# Side-chain swaps in a minibinder against a Nonomuraea carbohydrate-binding protein

A surface built largely of β-strands and rich in threonine poses a chemical problem for a binder. Its polar groups are already well served by water, so a partner has to replace those hydrogen bonds, accommodate the scattered charges and cover what nonpolar surface there is. The target here, a carbohydrate-binding protein from Nonomuraea (possibly a single domain of it), presents such a site to an 84-residue minibinder.

Target sequence: MTGQGNLLDVDAFTFATGATTAEGESYTSGSGVQIADHAPASGGKTLGYVDNGDRAGYANVTTAGATRFSARVSSGGVGGTIQVRSGSATGTLLGSVAVPVTGGWENFQTVSTGLTGSATGPLFLVFTGGSGNLFDLDTFTITR

Starting binder: LFSVSYKDDTLYFKFDIADAQYASLELADTDEYIAEAKAENNKLTVKLGADLRAPGKRKFRLLLIYKKDGQLFSLESEFTVRFQ

Folding the sequences together gives this model.
Amino acid sequence: MTGQGNLLDVDAFTFATGATTAEGESYTSGSGVQIADHAPASGGKTLGYVDNGDRAGYANVTTAGATRFSARVSSGGVGGTIQVRSGSATGTLLGSVAVPVTGGWENFQTVSTGLTGSATGPLFLVFTGGSGNLFDLDTFTITR
Amino acid sequence: LFSVSYKDDTLYFKFDIADAQYASLELADTDEYIAEAKAENNKLTVKLGADLRAPGKRKFRLLLIYKKDGQLFSLESEFTVRFQ
């Protein structure tokens, strides 16, 4: 086979202009979570020590108009799910995203999901999974 | 702001942005994670597996995170590659 014959057909570049990006450790309320130190993380810190049922609230991050959620995560544990909620830790579920086992607490990757629910309020992340430590959260982005 | 090229089953990205922290590549239609790089060298290189370079069109999403005045910001770009 002679080389790859490809056309790079760029239909459009879309730039996110309403997005909010924040450190995972910038929570304003939390249950069960703590800040962990990891040099490769943004700012050298993550939201860590996450077990099933833990949650973090971000009073200064609005869910208004949110269409996507992306998170930079790592897991030397069992992985899990991030539930994206509005208003409170039991508030309207906007979507959820799976967090895989990445092979190490400093081995980061991005997980993303489109948000099918809609509500306006402060952002809450609720963490679910199996027994043991789930994952760390470095940063996240809400796209509008 | 960035450029993308494709050669020998490999996507090459170059970034031109101050204080870039990292970039992440995924499939736009499925949100499947493909690769990440620290933007330290303002580059990301991804050799594509056979599934990702099968004939047809595939839409990718690049997410680039950077800092300005101690705050995080993001840029996101979706683009389509046609494989023959």
């Amino acid at each position: 086979m002679t080389g790859q014959g490809n056309l790079l057909d760029v239909d459009a570049f879309t730039f996110a202009t309403g997005a909010t990006t924040a450190e995972g450790e910038s929570y304003t309320s939390g249950s069960g979570v703590q800040i962990a130190d990891h040099a490769p993380a943004s700012g050298g810190k993550t939201l860590g020590y996450v077990d099933n049922g833990d949650r973090a609230g971000y009073a200064n991050v609005t869910t208004a108009g949110a269409t996507r959620f992306s998170a930079r995560v790592s897991s030397g544990g069992v992985g899990g799910t991030i539930q994206v909620r509005s208003g409170s830790a039991t508030g309207t579920l906007l979507g959820s995203v799976a967090v895989p086992v990445t092979g190490g607490w400093e081995n980061f990757q991005t997980v993303s999901t489109g948000l099918t629910g809609s509500a306006t309020g402060p952002l809450f992340l609720v963490f679910t999974g199996g027994s043991g430590n789930l994952f760390d959260l470095d940063t996240f982005t809400i796209t509008r | 702001l960035f450029s993308v090229s494709y050669k020998d089953d490999t996507l090459y990205f170059k970034f031109d942005i101050a204080d870039a922290q990292y970039a992440s590549l995924e499939l736009a239609d499925t949100d499947e994670y493909i690769a990440e790089a620290k933007a330290e060298n303002n580059k990301l290189t991804v050799k594509l597996g056979a599934d990702l370079r099968a004939p047809g069109k595939r839409k990718f999403r690049l997410l680039l995170i950077y800092k300005k005045d101690g705050q995080l910001f993001s840029l996101e770009s979706e683009f389509t590659v046609r494989f023959q």

All structures and binding outcomes are computed, and none has been tested by experiment. Each round makes one or more swaps in the parent, meaning the best design so far, and compares the variant with it.

## Round 1: Y33H

According to the structural model, Y33H greatly decreases binding to the target. In the parent, Y33 sits in a binder loop and lies against target Q109 and T110. Histidine keeps an aromatic ring but is smaller and more polar, and may cover these residues less well. The variant has no reliable placement on the target, so its contacts cannot confirm this.

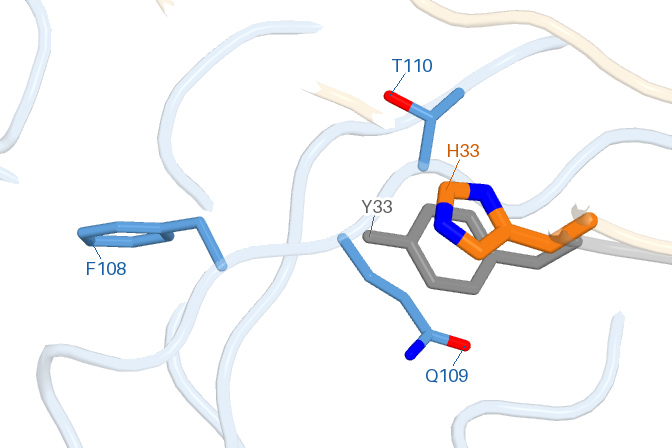
Y33H beside target F108, Q109 and T110, with the old side chain in gray, the new one in orange and target residues in blue. Only one of the repeated predictions is pictured each time, with dashes for its possible hydrogen bonds; the description keeps to bonds found in a majority of the models.

## Round 2: Y33N

Summary for Y33N: a predicted setback. Asparagine still rests on target Q109 but loses T110, and binder S24 also loses its hydrogen bond to T110. Binder E36 gains contact with Q109 and hydrogen bonds to T110, including its backbone, without making up the difference. Both replacements suggest that the broad tyrosine ring suits this patch, although the contacts do not explain why histidine fares worse than asparagine.

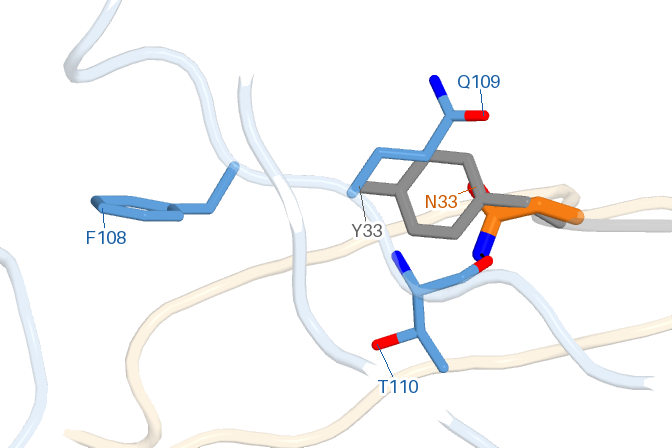
Y33N with target F108, Q109 and T110.

## Round 3: Q21L/D31Q/F83S

The predicted affinity conferred by Q21L/D31Q/F83S trails far behind that of the parent, and the complex cannot be modelled with confidence. In the parent, binder loop residue D31 forms a salt bridge with target R68 and rests on S112. Binder Q21 only grazes target S42, and binder F83 makes no stable contact. Losing the charge opposite R68 is a plausible cause, but the swaps are not tested separately.

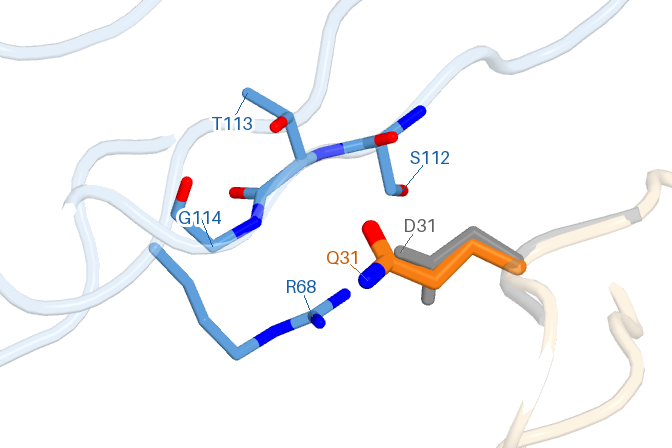
D31Q with target R68, S112, T113 and G114.

## Round 4: D31S/L72H/E78Y

D31S/L72H/E78Y, when placed in the parent, shifts predicted binding sharply for the worse and leaves the binding mode uncertain. Serine cannot keep the salt bridge from binder D31 to target R68. Histidine puts a polar ring where L72, on binder strand 8, nestles against target T21, A22, E23 and T139. Binder E78 has only marginal contact with target A12, F13 and T14. Any of these changes could contribute.

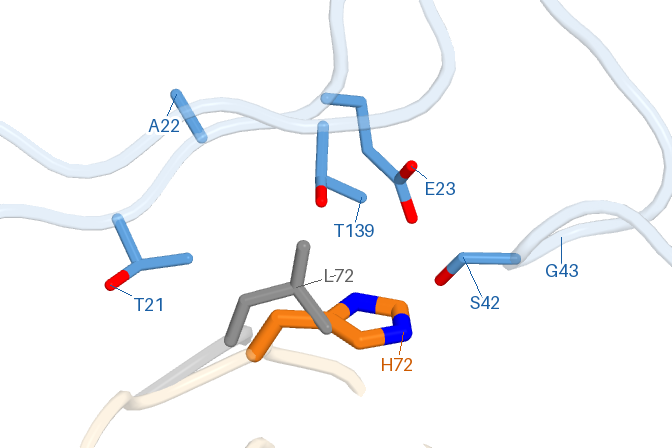
L72H, laid onto the earlier design's pose, with target T21, A22, E23, S42, G43 and T139.

## Round 5: R61M

Given R61M, the variant is expected to fall far short of the parent in binding the target. R61, on binder strand 7, lies against target R68, bringing like charges close together. Methionine would remove that repulsion and keep a long side chain, yet no dependable complex emerges. One possibility is that R61 helps organize binder E26 and D31, the acidic residues that also engage R68.

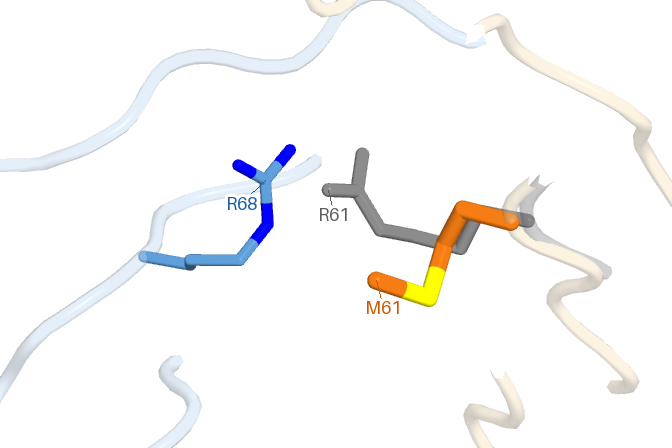
R61M, laid onto the earlier design's pose, with target R68.

## Round 6: L1I/Y22Q/E26V

L1I/Y22Q/E26V in the binder greatly weakens predicted binding, with no trustworthy pose to inspect. On binder strand 3 of the parent, Y22 lies against target R72 and hydrogen-bonds to T139, while E26 pairs with target R68 and hydrogen-bonds to S112. Glutamine lacks the flat ring that suits an arginine, and valine can make neither of the glutamate's polar interactions. These swaps seem likelier causes than the conservative change at binder L1, which only brushes target F15, but none is isolated.

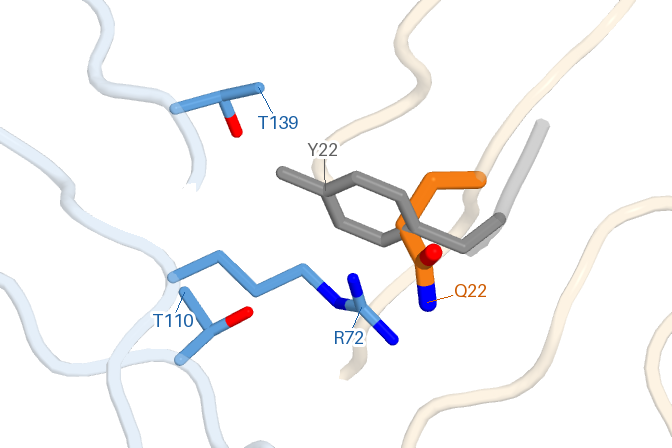
Y22Q with target R72, T110 and T139.

## Round 7: S77A

According to the structural model, S77A increases binding to the target. On binder strand 8, serine lightly touches target F13 and T14, whereas alanine lightly touches F13 and F15. A methyl group probably suits these phenylalanines better than a hydroxyl, which is costly to strip of water unless it finds a partner. The change in contacts is small, so this remains an inference. S77A is carried forward into the new parent.

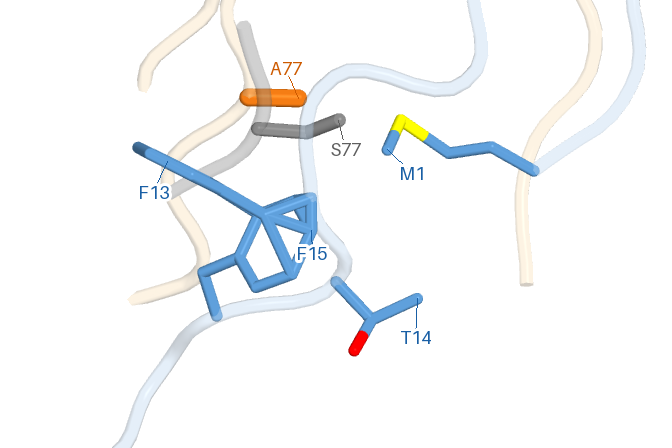
S77A with target M1, F13, T14 and F15.

## Round 8: S24H/L72D/L75V

Summary for S24H/L72D/L75V: a large predicted setback, with the binder's position on the target unresolved. In the parent, binder S24 hydrogen-bonds to target T110, and binder L75 leans on target F15. Histidine may be too bulky for the first role and valine too short for the second. Aspartate at binder position 72 would also bring a negative charge near target E23. Their separate effects are unknown.

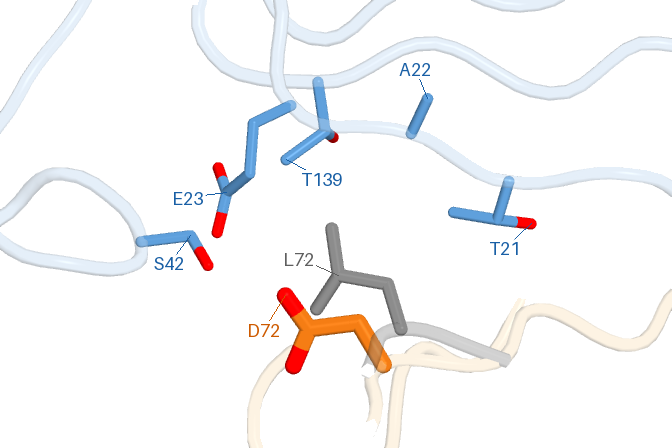
L72D, laid onto the earlier design's pose, with target T21, A22, E23, S42 and T139.

## Round 9: R61T

The affinity conferred by R61T is predicted to lie far below that of the parent. Like methionine, threonine removes the positive charge beside target R68, and again the model finds no convincing arrangement. A long nonpolar replacement and a short polar one both fare badly, suggesting that the arginine contributes more than its apparent repulsion costs. The contacts do not reveal how.

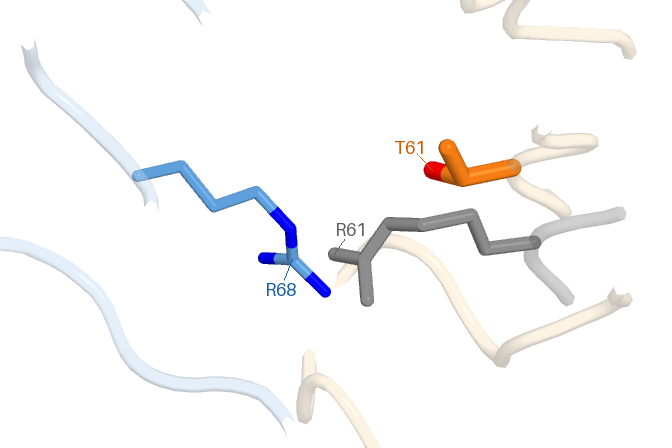
R61T with target R68.

## Round 10: F73P

F73P, when placed in the parent, moves predicted binding strongly in the unfavorable direction, and the pose becomes unreliable. Binder F73 only skims target T21, so lost contact explains little. Proline, however, lacks a backbone NH and fits poorly within a β-strand. It may distort binder strand 8 between L72 and S74, both of which engage target T21.

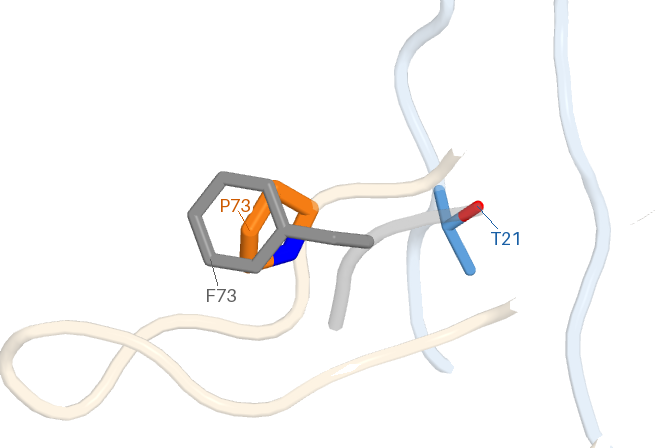
F73P with target T21.

## Round 11: L72K

Given L72K, the variant is expected to bind far less well than the parent. Lysine might in principle pair with target E23, but no credible complex is obtained. This round isolates binder position 72, where leucine fits against target T21, A22, E23 and T139. A branched nonpolar side chain appears to suit the methyl and methylene groups there, a reading consistent with the earlier histidine and aspartate variants.

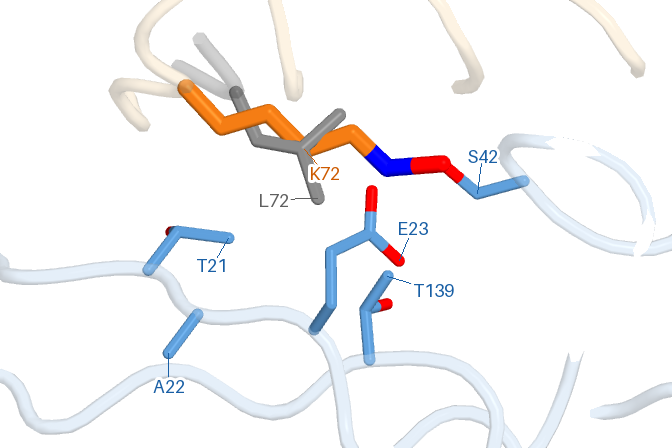
L72K with target T21, A22, E23, S42 and T139.

## Round 12: F2A/N42G/I65V

F2A/N42G/I65V in the binder greatly strengthens predicted binding. Alanine gives up the contact that binder F2 makes with target M1 in this parent. Binder loop position 42 has no lasting target contact before or after, and V65, on binder strand 7, keeps the isoleucine's contact with target T21.

Elsewhere, binder Q21 gains a hydrogen bond to target S42, and binder Y22 settles against T139. Binder E26 regains the salt bridge to R68 seen in the starting design. Smaller side chains may let the binder seat more closely, and glycine may ease its loop, but no single swap can be credited. All three are carried forward.

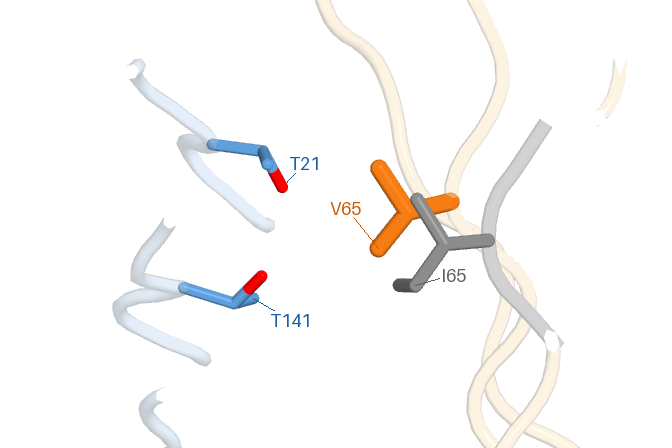
I65V with target T21 and T141.

## Round 13: E36Y

According to the structural model, E36Y sharply decreases binding to the target. E36, on binder strand 4, forms a salt bridge with target R72. Tyrosine can stack on an arginine but cannot balance its charge, and binder Y22 already lies against this one. The loss of the ion pair is a likely cause, though the variant's pose is too uncertain to show it.

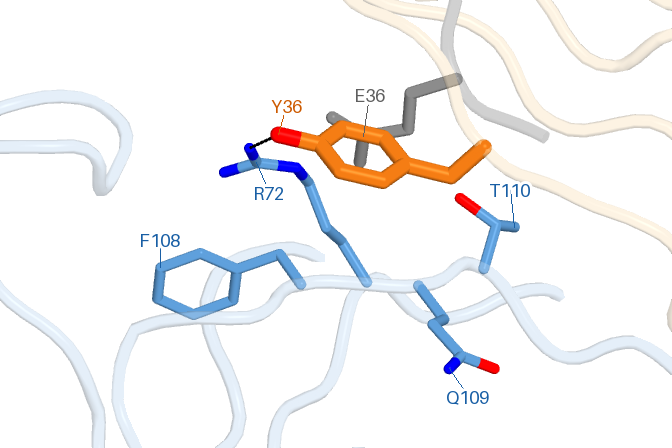
E36Y with target R72, F108, Q109 and T110.

## Round 14: R53S

Summary for R53S: a setback in predicted binding. Position 53 lies in a binder loop, and neither arginine nor serine makes a persistent contact with the target. The contacts therefore do not explain the result, which might reflect a change in loop shape or overall charge.

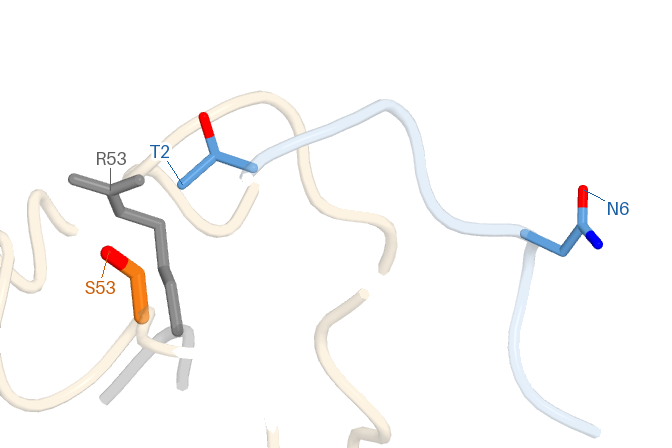
R53S with target T2 and N6.

## Round 15: V4Y/E36T/R61Q

The computed affinity conferred by V4Y/E36T/R61Q falls far below that of the parent. Binder Y4 rests on target F13, as valine does. Binder T36 trades the salt bridge to target R72 for a hydrogen bond and touches F108 and Q109. Binder Q61 hydrogen-bonds to target R68 in place of the like-charge contact.

Binder A2, F13 and K38 gain contacts with target F15, F13 and P40, respectively, while binder Q21 loses its hydrogen bond to target S42. Added contacts thus do not guarantee a better prediction. The result agrees with earlier swaps at binder positions 36 and 61, but cannot be assigned to either.

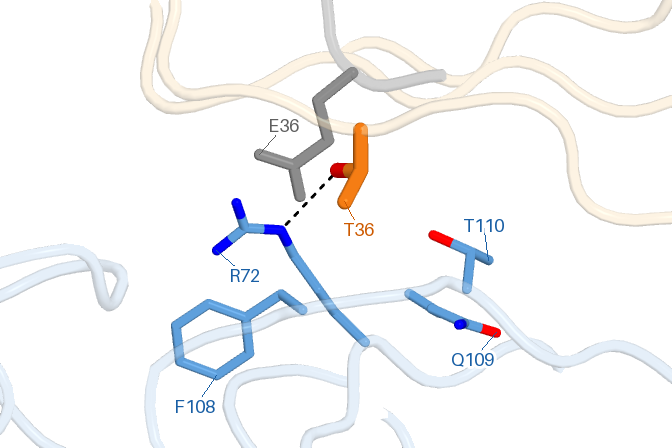
E36T with target R72, F108, Q109 and T110.

## Round 16: D8Q

D8Q, when placed in the parent, leaves predicted binding about where it was. Binder loop residue D8 hydrogen-bonds to the backbone of target G3, whereas glutamine only grazes target G5. That bond, near the target's N-terminus, appears to contribute little. The parent keeps D8.

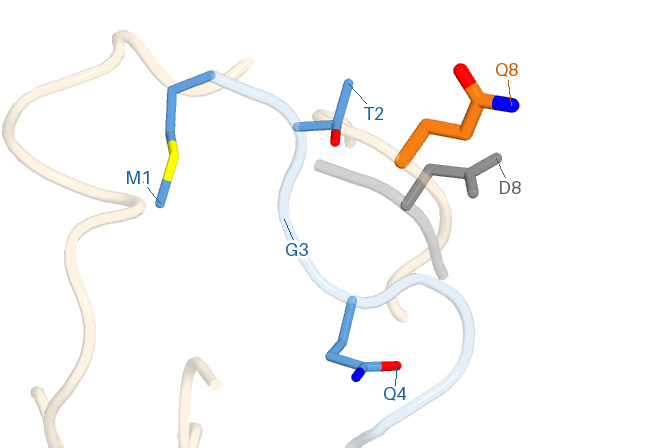
D8Q with target M1, T2, G3 and Q4.

## Round 17: E76D

Given E76D, the variant is expected to roughly equal the parent in binding the target. On binder strand 8, the shorter aspartate loses the hydrogen bond to target T143 but keeps the backbone-to-backbone bond with A16. It also rests against A16, and binder A77 closes on target F15. The preserved backbone pairing may explain the tolerance. The parent keeps E76.

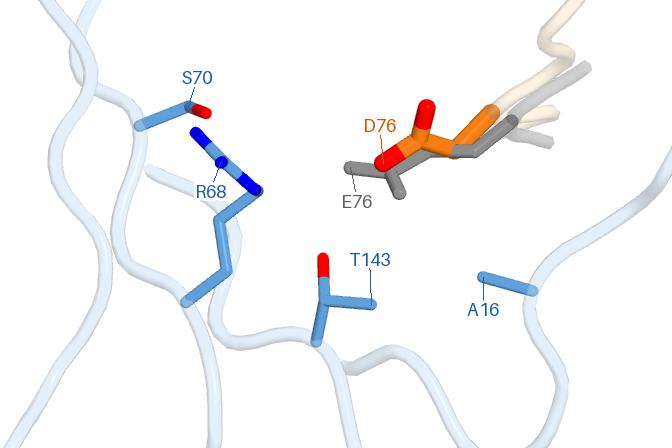
E76D with target A16, R68, S70 and T143.

## The resulting design

The best design carries F2A/N42G/I65V/S77A. It is predicted to bind far better than the starting binder, and its interface is modelled with confidence.

Final binder: LASVSYKDDTLYFKFDIADAQYASLELADTDEYIAEAKAENGKLTVKLGADLRAPGKRKFRLLLVYKKDGQLFSLEAEFTVRFQ

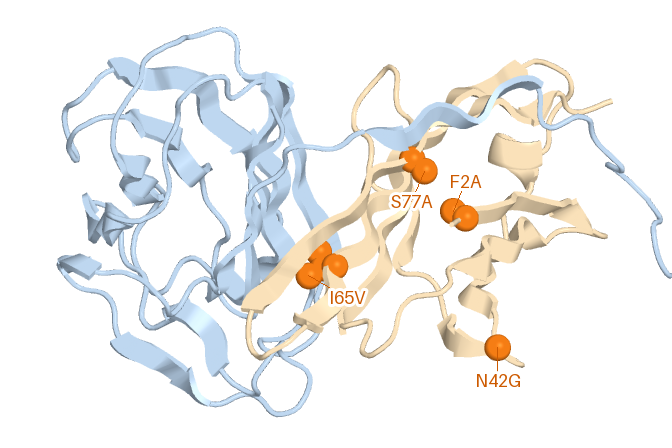
The whole final complex, with the target in pale blue, the binder in pale orange and side chains that differ from the start as orange spheres.

## What this target wants from a binder

The predictions favor an intact binder strand 8, with the backbones of E76 and E78 pairing with target A16 and T14. Along it, they favor nonpolar leucine at position 72, against target T21 to E23 and T139, and alanine over serine at 77, beside target F13. Binder V4, V65, F79 and V81 add nonpolar contacts in the final model, while binder K57, K67 and R82 pair with target D11, E23 and D9, though these contacts are not tested individually.

The predictions also favor acidic partners for the target's arginines: binder E36 for R72 and, on the weaker evidence of combined swaps, E26 and D31 for R68. Binder Y33 is preferred over target Q109 and T110, and binder Y22 covers target R72 and T139 in the final model. Binder R61 is worth keeping despite its like-charged neighbor, as is R53 despite its lack of steady contact.

Smaller residues at binder positions 2, 42 and 65 are favored as a set, and positions 8 and 76 tolerate the swaps tried. The predictions argue against proline within strand 8, a charge at binder position 72, smaller polar replacements for Y33, and removal of the charges facing target R68 and R72.